User: The target is thioredoxin, with this sequence: MSEQIKHISDASFEQDVVKSDKPVLLDFWAEWCGPCKMIAPILDEVAKDYGDKLQIAKINVDENQATPAKFGVRGIPTLILFKNGAVAAQKVGALSKSQLTAFLDSHL

The starting binder is this minibinder: QRVDVPADRTVRFRVRPGTRTFRARAIDLDTGRVYEDDLTLTITGAGDAEVEARYDRATRTLRLNVDGNFWLLLNQNLPPNADVTIRVQ

Reply: Every structure and binding outcome here is a prediction from modeled complexes, not a measurement.

User: If the binder takes D37S, W71I and L72Y, what would you anticipate for binding?

Reply: A large predicted improvement, making this design the incumbent. The pose shifts, and Ile71 inherits binder Phe70's role, lying against the target's Trp32, Cys33 and Pro35 and pairing backbones with its Ile76. Binder Asn69 gains hydrogen bonds to target Ala94. These gains seem to outweigh Ser37 giving up a salt bridge to target Arg74 and Tyr72 only skimming the surface, though no single edit can be credited.

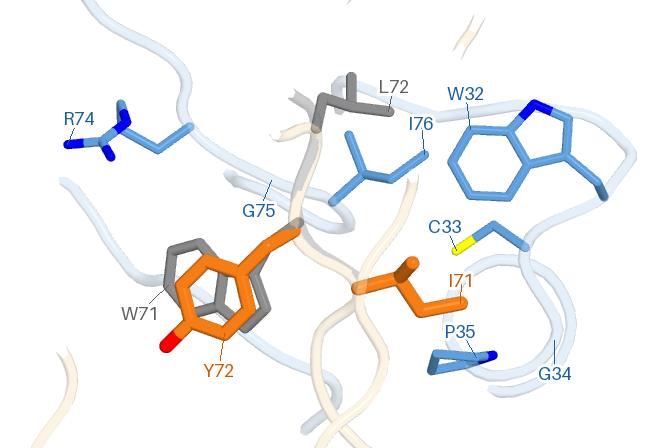
W71I and L72Y by target Trp32, Pro35, Arg74 and Ile76, with old side chains gray, new ones orange and target residues blue. These views use one predicted model apiece and draw its polar contacts as dashes; the description keeps to bonds found in a majority of the models.

User: Would D38G, L39E and L73F make it bind any differently from the incumbent?

Reply: Yes, more weakly in the prediction. Glu39 forms a salt bridge with target Arg74, and Phe73 touches more of the target than leucine did. However, Gly38 loses the backbone hydrogen bond to that arginine, and binder Thr59 leaves target Asp62. Glycine's flexibility may also loosen its strand.

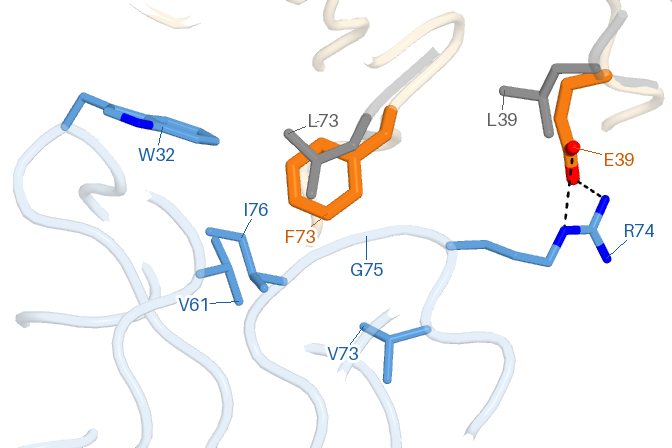
L73F and L39E near target Trp32, Arg74, Gly75 and Ile76.

User: True or false: R63L would boost predicted affinity.

Reply: False; it falls sharply, and the binder cannot be placed reliably. In the incumbent, Arg63 rests against target Trp32. Leucine could also suit an aromatic ring, so that contact alone doesn't explain the drop.

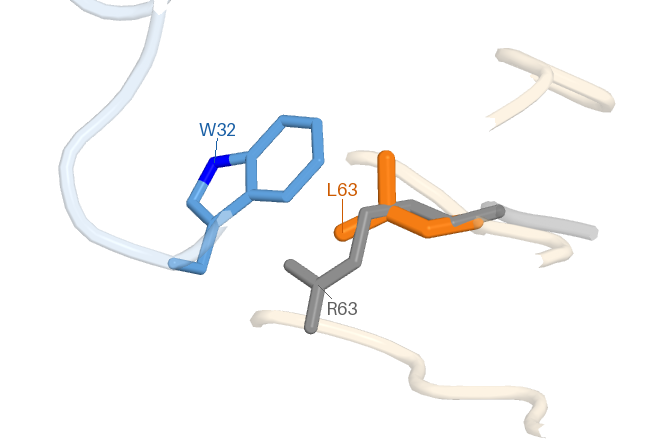
R63L beside target Trp32.

User: What would you expect from D38N, F70H and L73H?

Reply: A steep predicted decline, with no dependable pose. The incumbent's Phe70 covers the target's Gly75 to Pro77, Val92 and Gly93, while its Leu73 meets target Trp32. Histidines may be too polar for these largely nonpolar patches, though the edit at binder Asp38, whose backbone binds target Arg74, could contribute.

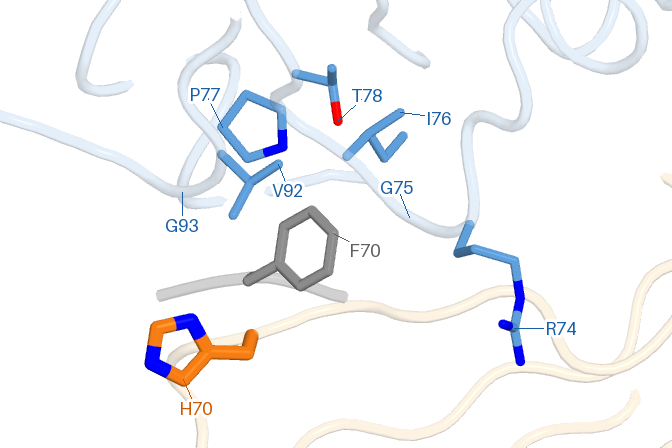
F70H overlaid on the earlier pose, near target Gly75, Ile76, Pro77 and Val92.

User: Would L39A, T61S and L73A change binding?

Reply: Yes, it is predicted to be far weaker, and the pose is uncertain. Binder Leu39 and Thr61 only brush the target, so losing Leu73's cover of target Trp32 is a plausible cause. Trimming three strand residues could also weaken the fold.

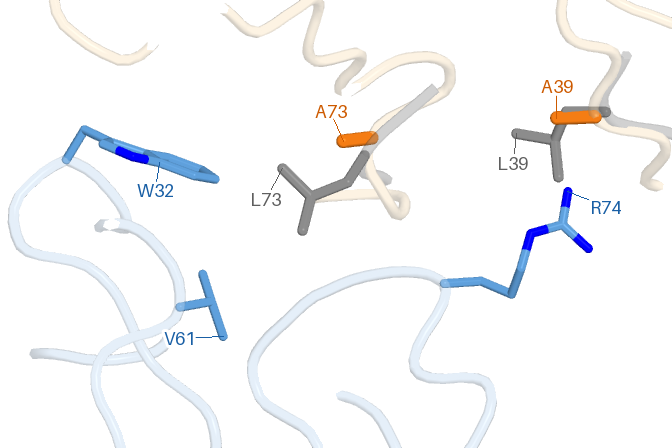
L73A and L39A overlaid on the earlier pose, near target Trp32, Val61 and Arg74.

User: True or false: G68P, F70T and Q76R would raise affinity.

Reply: True, predicted affinity rises, and this becomes the incumbent. Thr70 keeps only target Gly75 from phenylalanine's broad footprint, the binder's Pro68 and Arg76 merely graze the target, and its Asn69 loses a hydrogen bond. But target Arg74 gains hydrogen bonds from binder Ser37 and the Leu73 backbone, plus contact with binder Leu39. Proline may also stiffen the loop, though no edit is isolated.

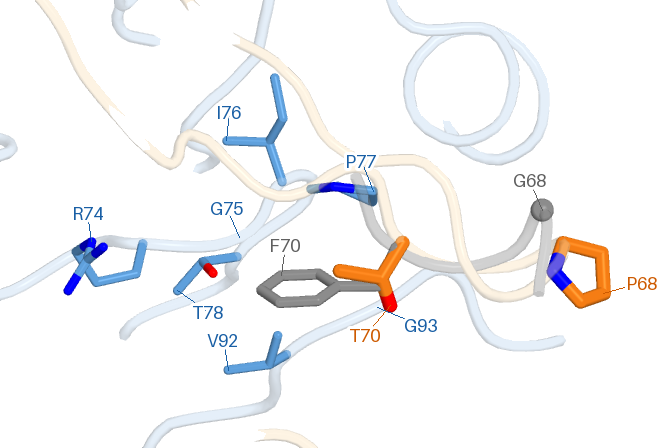
F70T and G68P near target Gly75, Ile76, Pro77 and Val92.

User: What do you anticipate for D38Y, T70F and L73D?

Reply: A large decline in predicted binding, with no trustworthy placement. Asp73 would put a charge where leucine meets target Trp32, which is probably costly. Tyr38 might disturb the backbone bond to target Arg74, and the effect of restoring Phe70 can't be separated out.

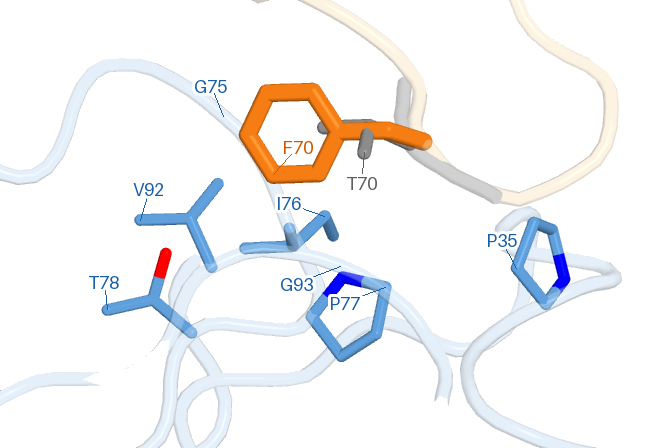
T70F near target Pro35, Gly75, Ile76 and Val92.

User: Would I71A alone bind differently from the incumbent?

Reply: Yes, more weakly, as modeled. Ala71 keeps the backbone hydrogen bond with target Ile76 but loses isoleucine's contact with the target's Trp32, Cys33 and Pro35. This suggests that covering that hydrophobic patch matters in its own right.

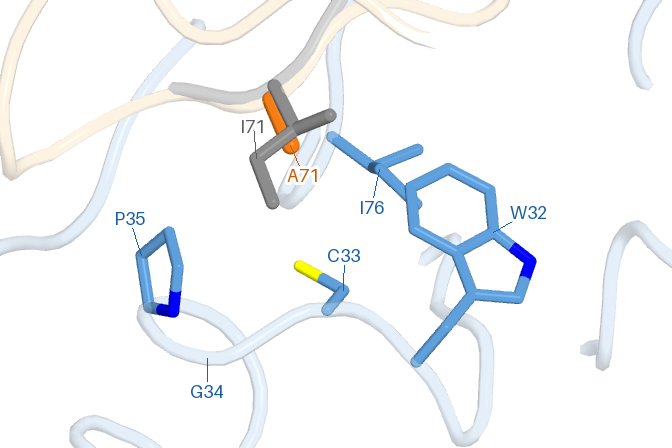
I71A by target Trp32, Cys33, Pro35 and Ile76.

User: True or false: L74N and R76M would strengthen binding.

Reply: False; predicted binding weakens greatly, and the binder adopts a different pose. Neither new residue holds a lasting contact, whereas binder Leu74's backbone bonded to target Arg74 and binder Arg76 lightly touched the target's Gln65 and Pro68. Asparagine is a poor strand former, which might unsettle this edge.

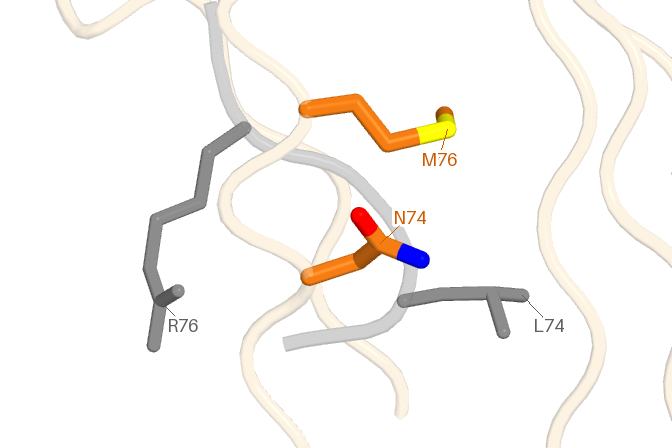
R76M and L74N with the old binder overlaid on the new pose, and no target residue close enough to draw.

User: What should I expect from S37W and R63W?

Reply: A large predicted decline. Trp63 still meets target Trp32, but Trp37 loses serine's hydrogen bond to target Arg74, and the binder's Leu39 and Leu74 let go of that arginine too. A new salt bridge from binder Arg76 to target Asp62 apparently cannot compensate.

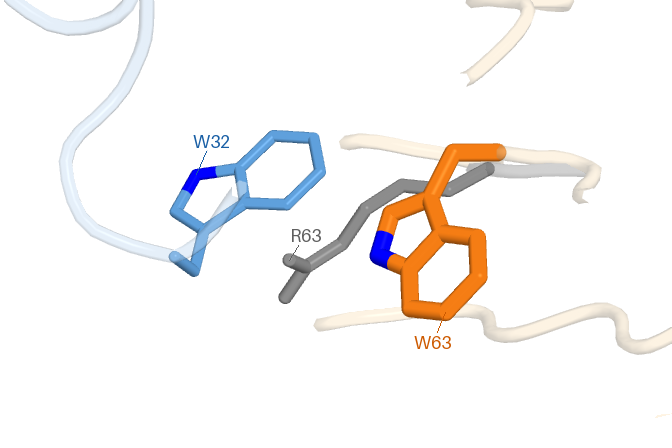
R63W beside target Trp32.

User: Would L73M make any difference?

Reply: Yes, binding is predicted to be stronger, and this is the new incumbent. Met73 keeps leucine's contact with target Trp32 and its backbone bonds to target Arg74, while adding packing against the target's Val61, Val73 and Arg74. A longer, flexible, nonpolar side chain seems to fill this hollow better.

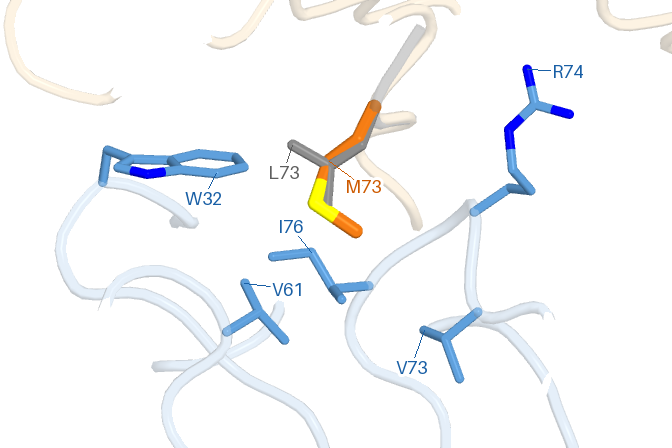
L73M among target Trp32, Val61, Val73 and Arg74.

User: True or false: R63L with N65Q would boost affinity.

Reply: True, computed affinity goes up, and both edits carry forward. Leu63 lies against target Trp32 as arginine did, and binder Gln65 just reaches target Pro35, where asparagine made no lasting contact. Binder Arg76 settles against target Gln65, though Met73 loses a hydrogen bond. R63L alone fared badly in an earlier background, so its effect seems to depend on its surroundings.

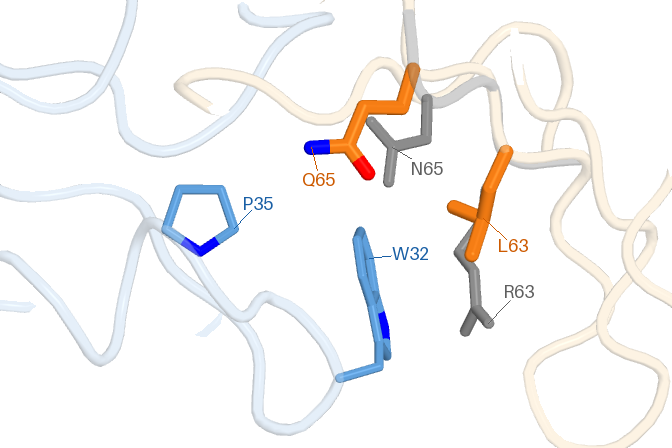
R63L and N65Q near target Trp32 and Pro35.

User: What would you anticipate from L39D, I71P and R76L?

Reply: A severe predicted decline, with no reliable pose. Proline has no backbone NH to donate, which could break position 71's pairing with target Ile76. Leu76 cannot reproduce the hydrogen bond and salt bridge that arginine now makes to the target's Val61 backbone and Asp62. Asp39 also replaces leucine's nonpolar contact with target Arg74, so the cause may be shared.

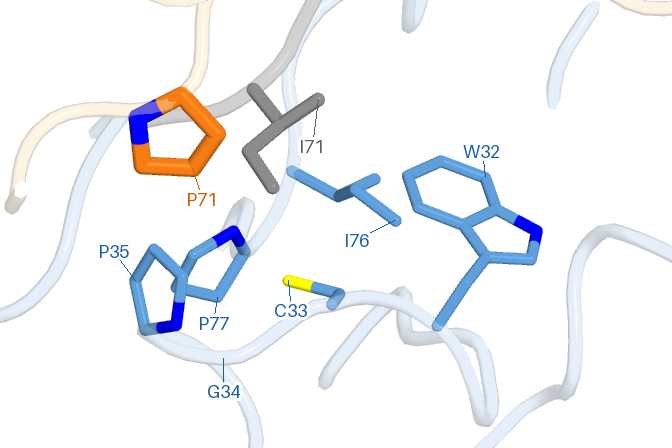
I71P overlaid on the earlier pose, by target Trp32, Pro35 and Ile76.

User: Would N69S and Y72F alter binding?

Reply: No, it is predicted to be essentially the same, so the incumbent stays. Ser69 packs less against target Ala94 but retains the backbone pairing, and Phe72 covers target Gly75 as tyrosine did. The asparagine amide and tyrosine hydroxyl appear dispensable.

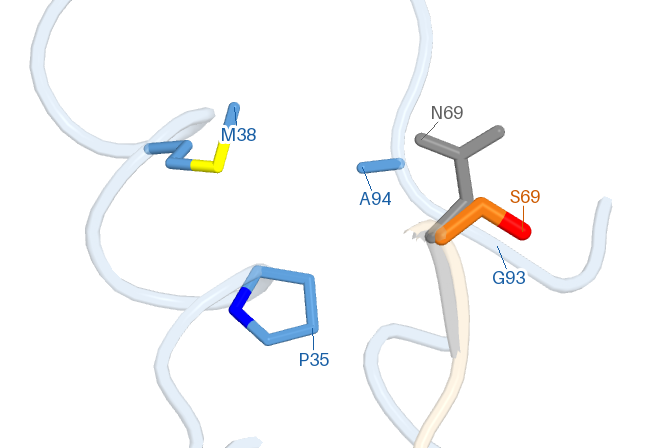
N69S near target Pro35, Met38, Gly93 and Ala94.

User: True or false: L39Y, T59S and Q65N would improve affinity.

Reply: False; modeled affinity goes down. Tyr39 still lies along target Arg74, but binder Asp38 loses its backbone bond to it. Ser59 only skims target Asp62, where threonine packed, and Asn65 falls short of target Pro35. Several small losses may add up.

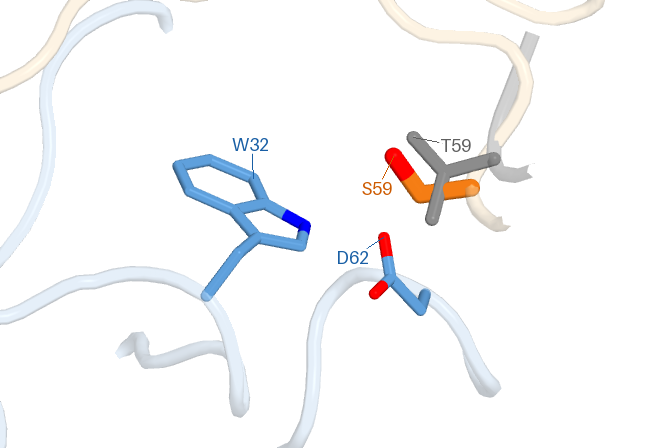
T59S near target Trp32 and Asp62.

User: What would you expect from L39D by itself?

Reply: A predicted decline, even though Asp39 stays against target Arg74 and adds a salt bridge. The contacts don't explain this. Perhaps the ion pair doesn't repay the cost of shedding water, or aspartate supports the strand less well than leucine.

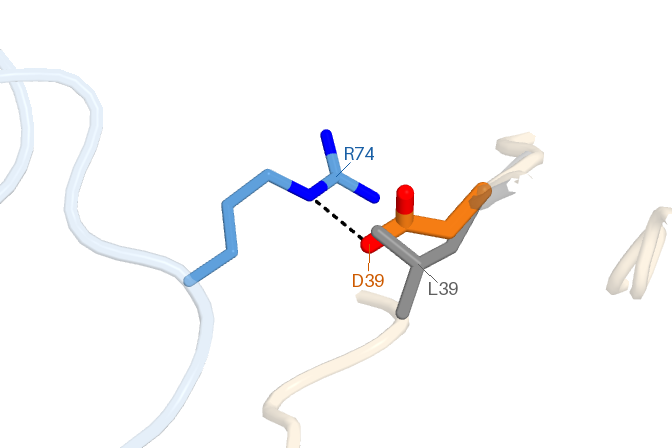
L39D beside target Arg74.

User: Would N69V, M73Y and R76S bind differently from the incumbent?

Reply: Yes, far more weakly in the prediction. Val69 preserves the contacts with target Ala94, and Tyr73 keeps methionine's while adding hydrogen bonds, including one to the target's Val73 backbone. But Ser76 loses arginine's hold on the target's Val61, Asp62 and Gln65, and binder Asn77 also releases that glutamine. Losing this polar cluster is the likeliest cause.

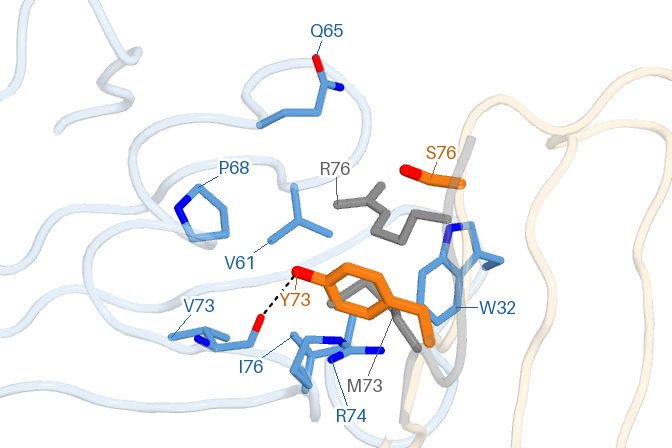
M73Y and R76S near target Trp32, Val61, Gln65, Val73 and Arg74.

User: True or false: M73V, L74E and R76L would increase affinity.

Reply: False; predicted affinity drops steeply, and no convincing pose emerges. Valine probably lacks methionine's reach toward target Val61, Glu74 adds charge where the binder's backbone binds target Arg74, and Leu76 cannot form the salt bridge to target Asp62. Any of these could contribute.

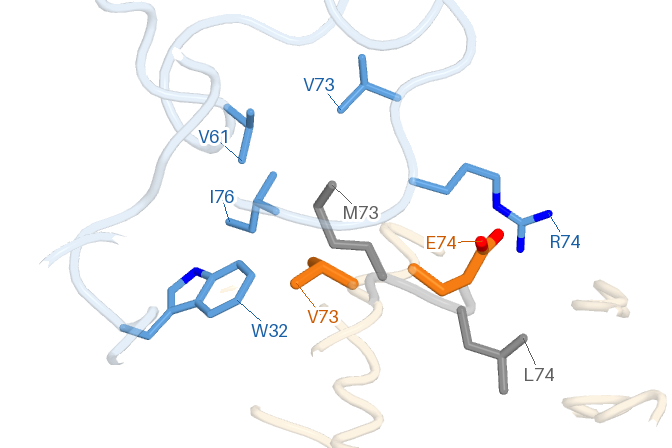
M73V and L74E overlaid on the earlier pose, near target Trp32, Val61 and Arg74.

User: What do you anticipate for T10S, S37D and M73L?

Reply: A decline in predicted binding. Binder position 10 has no lasting target contact either way, and Asp37 trades a hydrogen bond to target Arg74 for a salt bridge. Leu73 touches the target's Trp32 and Ile76 but loses packing against its Val61 and Arg74, consistent with methionine's earlier advantage.

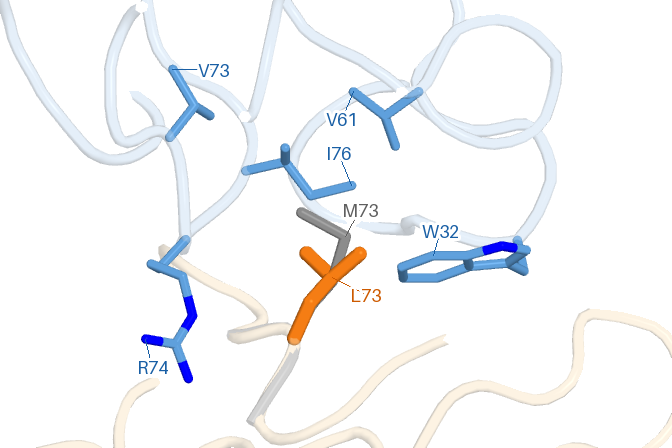
M73L among target Trp32, Val61, Arg74 and Ile76.

User: Which design comes out best overall?

Reply: The one carrying D37S, R63L, N65Q, G68P, F70T, W71I, L72Y, L73M and Q76R. It is predicted to bind far better than the start, with a confidently modeled interface.

Its sequence is: QRVDVPADRTVRFRVRPGTRTFRARAIDLDTGRVYESDLTLTITGAGDAEVEARYDRATRTLLLQVDPNTIYMLNRNLPPNADVTIRVQ

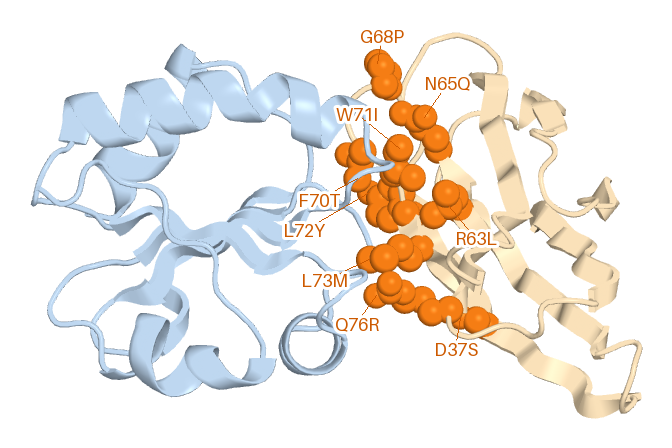
The whole final complex, with the target pale blue, the binder pale orange and side chains that differ from the start as orange spheres.

User: So what does this target want from a binder?

Reply: The predictions favor backbone pairing from binder positions 69, 71 and 73 to the target's Ala94, Ile76 and Arg74, respectively, with hydrophobic cover around target Trp32. Single edits give the clearest evidence: isoleucine beats alanine at 71, and methionine beats leucine at 73. Leu63 joins that cover, though it is favored only in the later design with binder Gln65.

Around target Arg74, the predictions favor the binder's neutral Ser37 and Leu39, with backbone bonds from its Asp38 and Leu74. Binder Arg76 ties down the target's Val61, Asp62 and Gln65, and every design replacing it fares far worse, although always alongside other edits. Threonine suffices at binder position 70, while 69 and 72 tolerate conservative changes.

The predictions argue against aspartate at 39 and, less directly because the edits come in groups, against proline at 71, small or polar residues at 73, and tryptophans at 37 and 63. An extra salt bridge to target Arg74 is no guarantee of better predicted binding.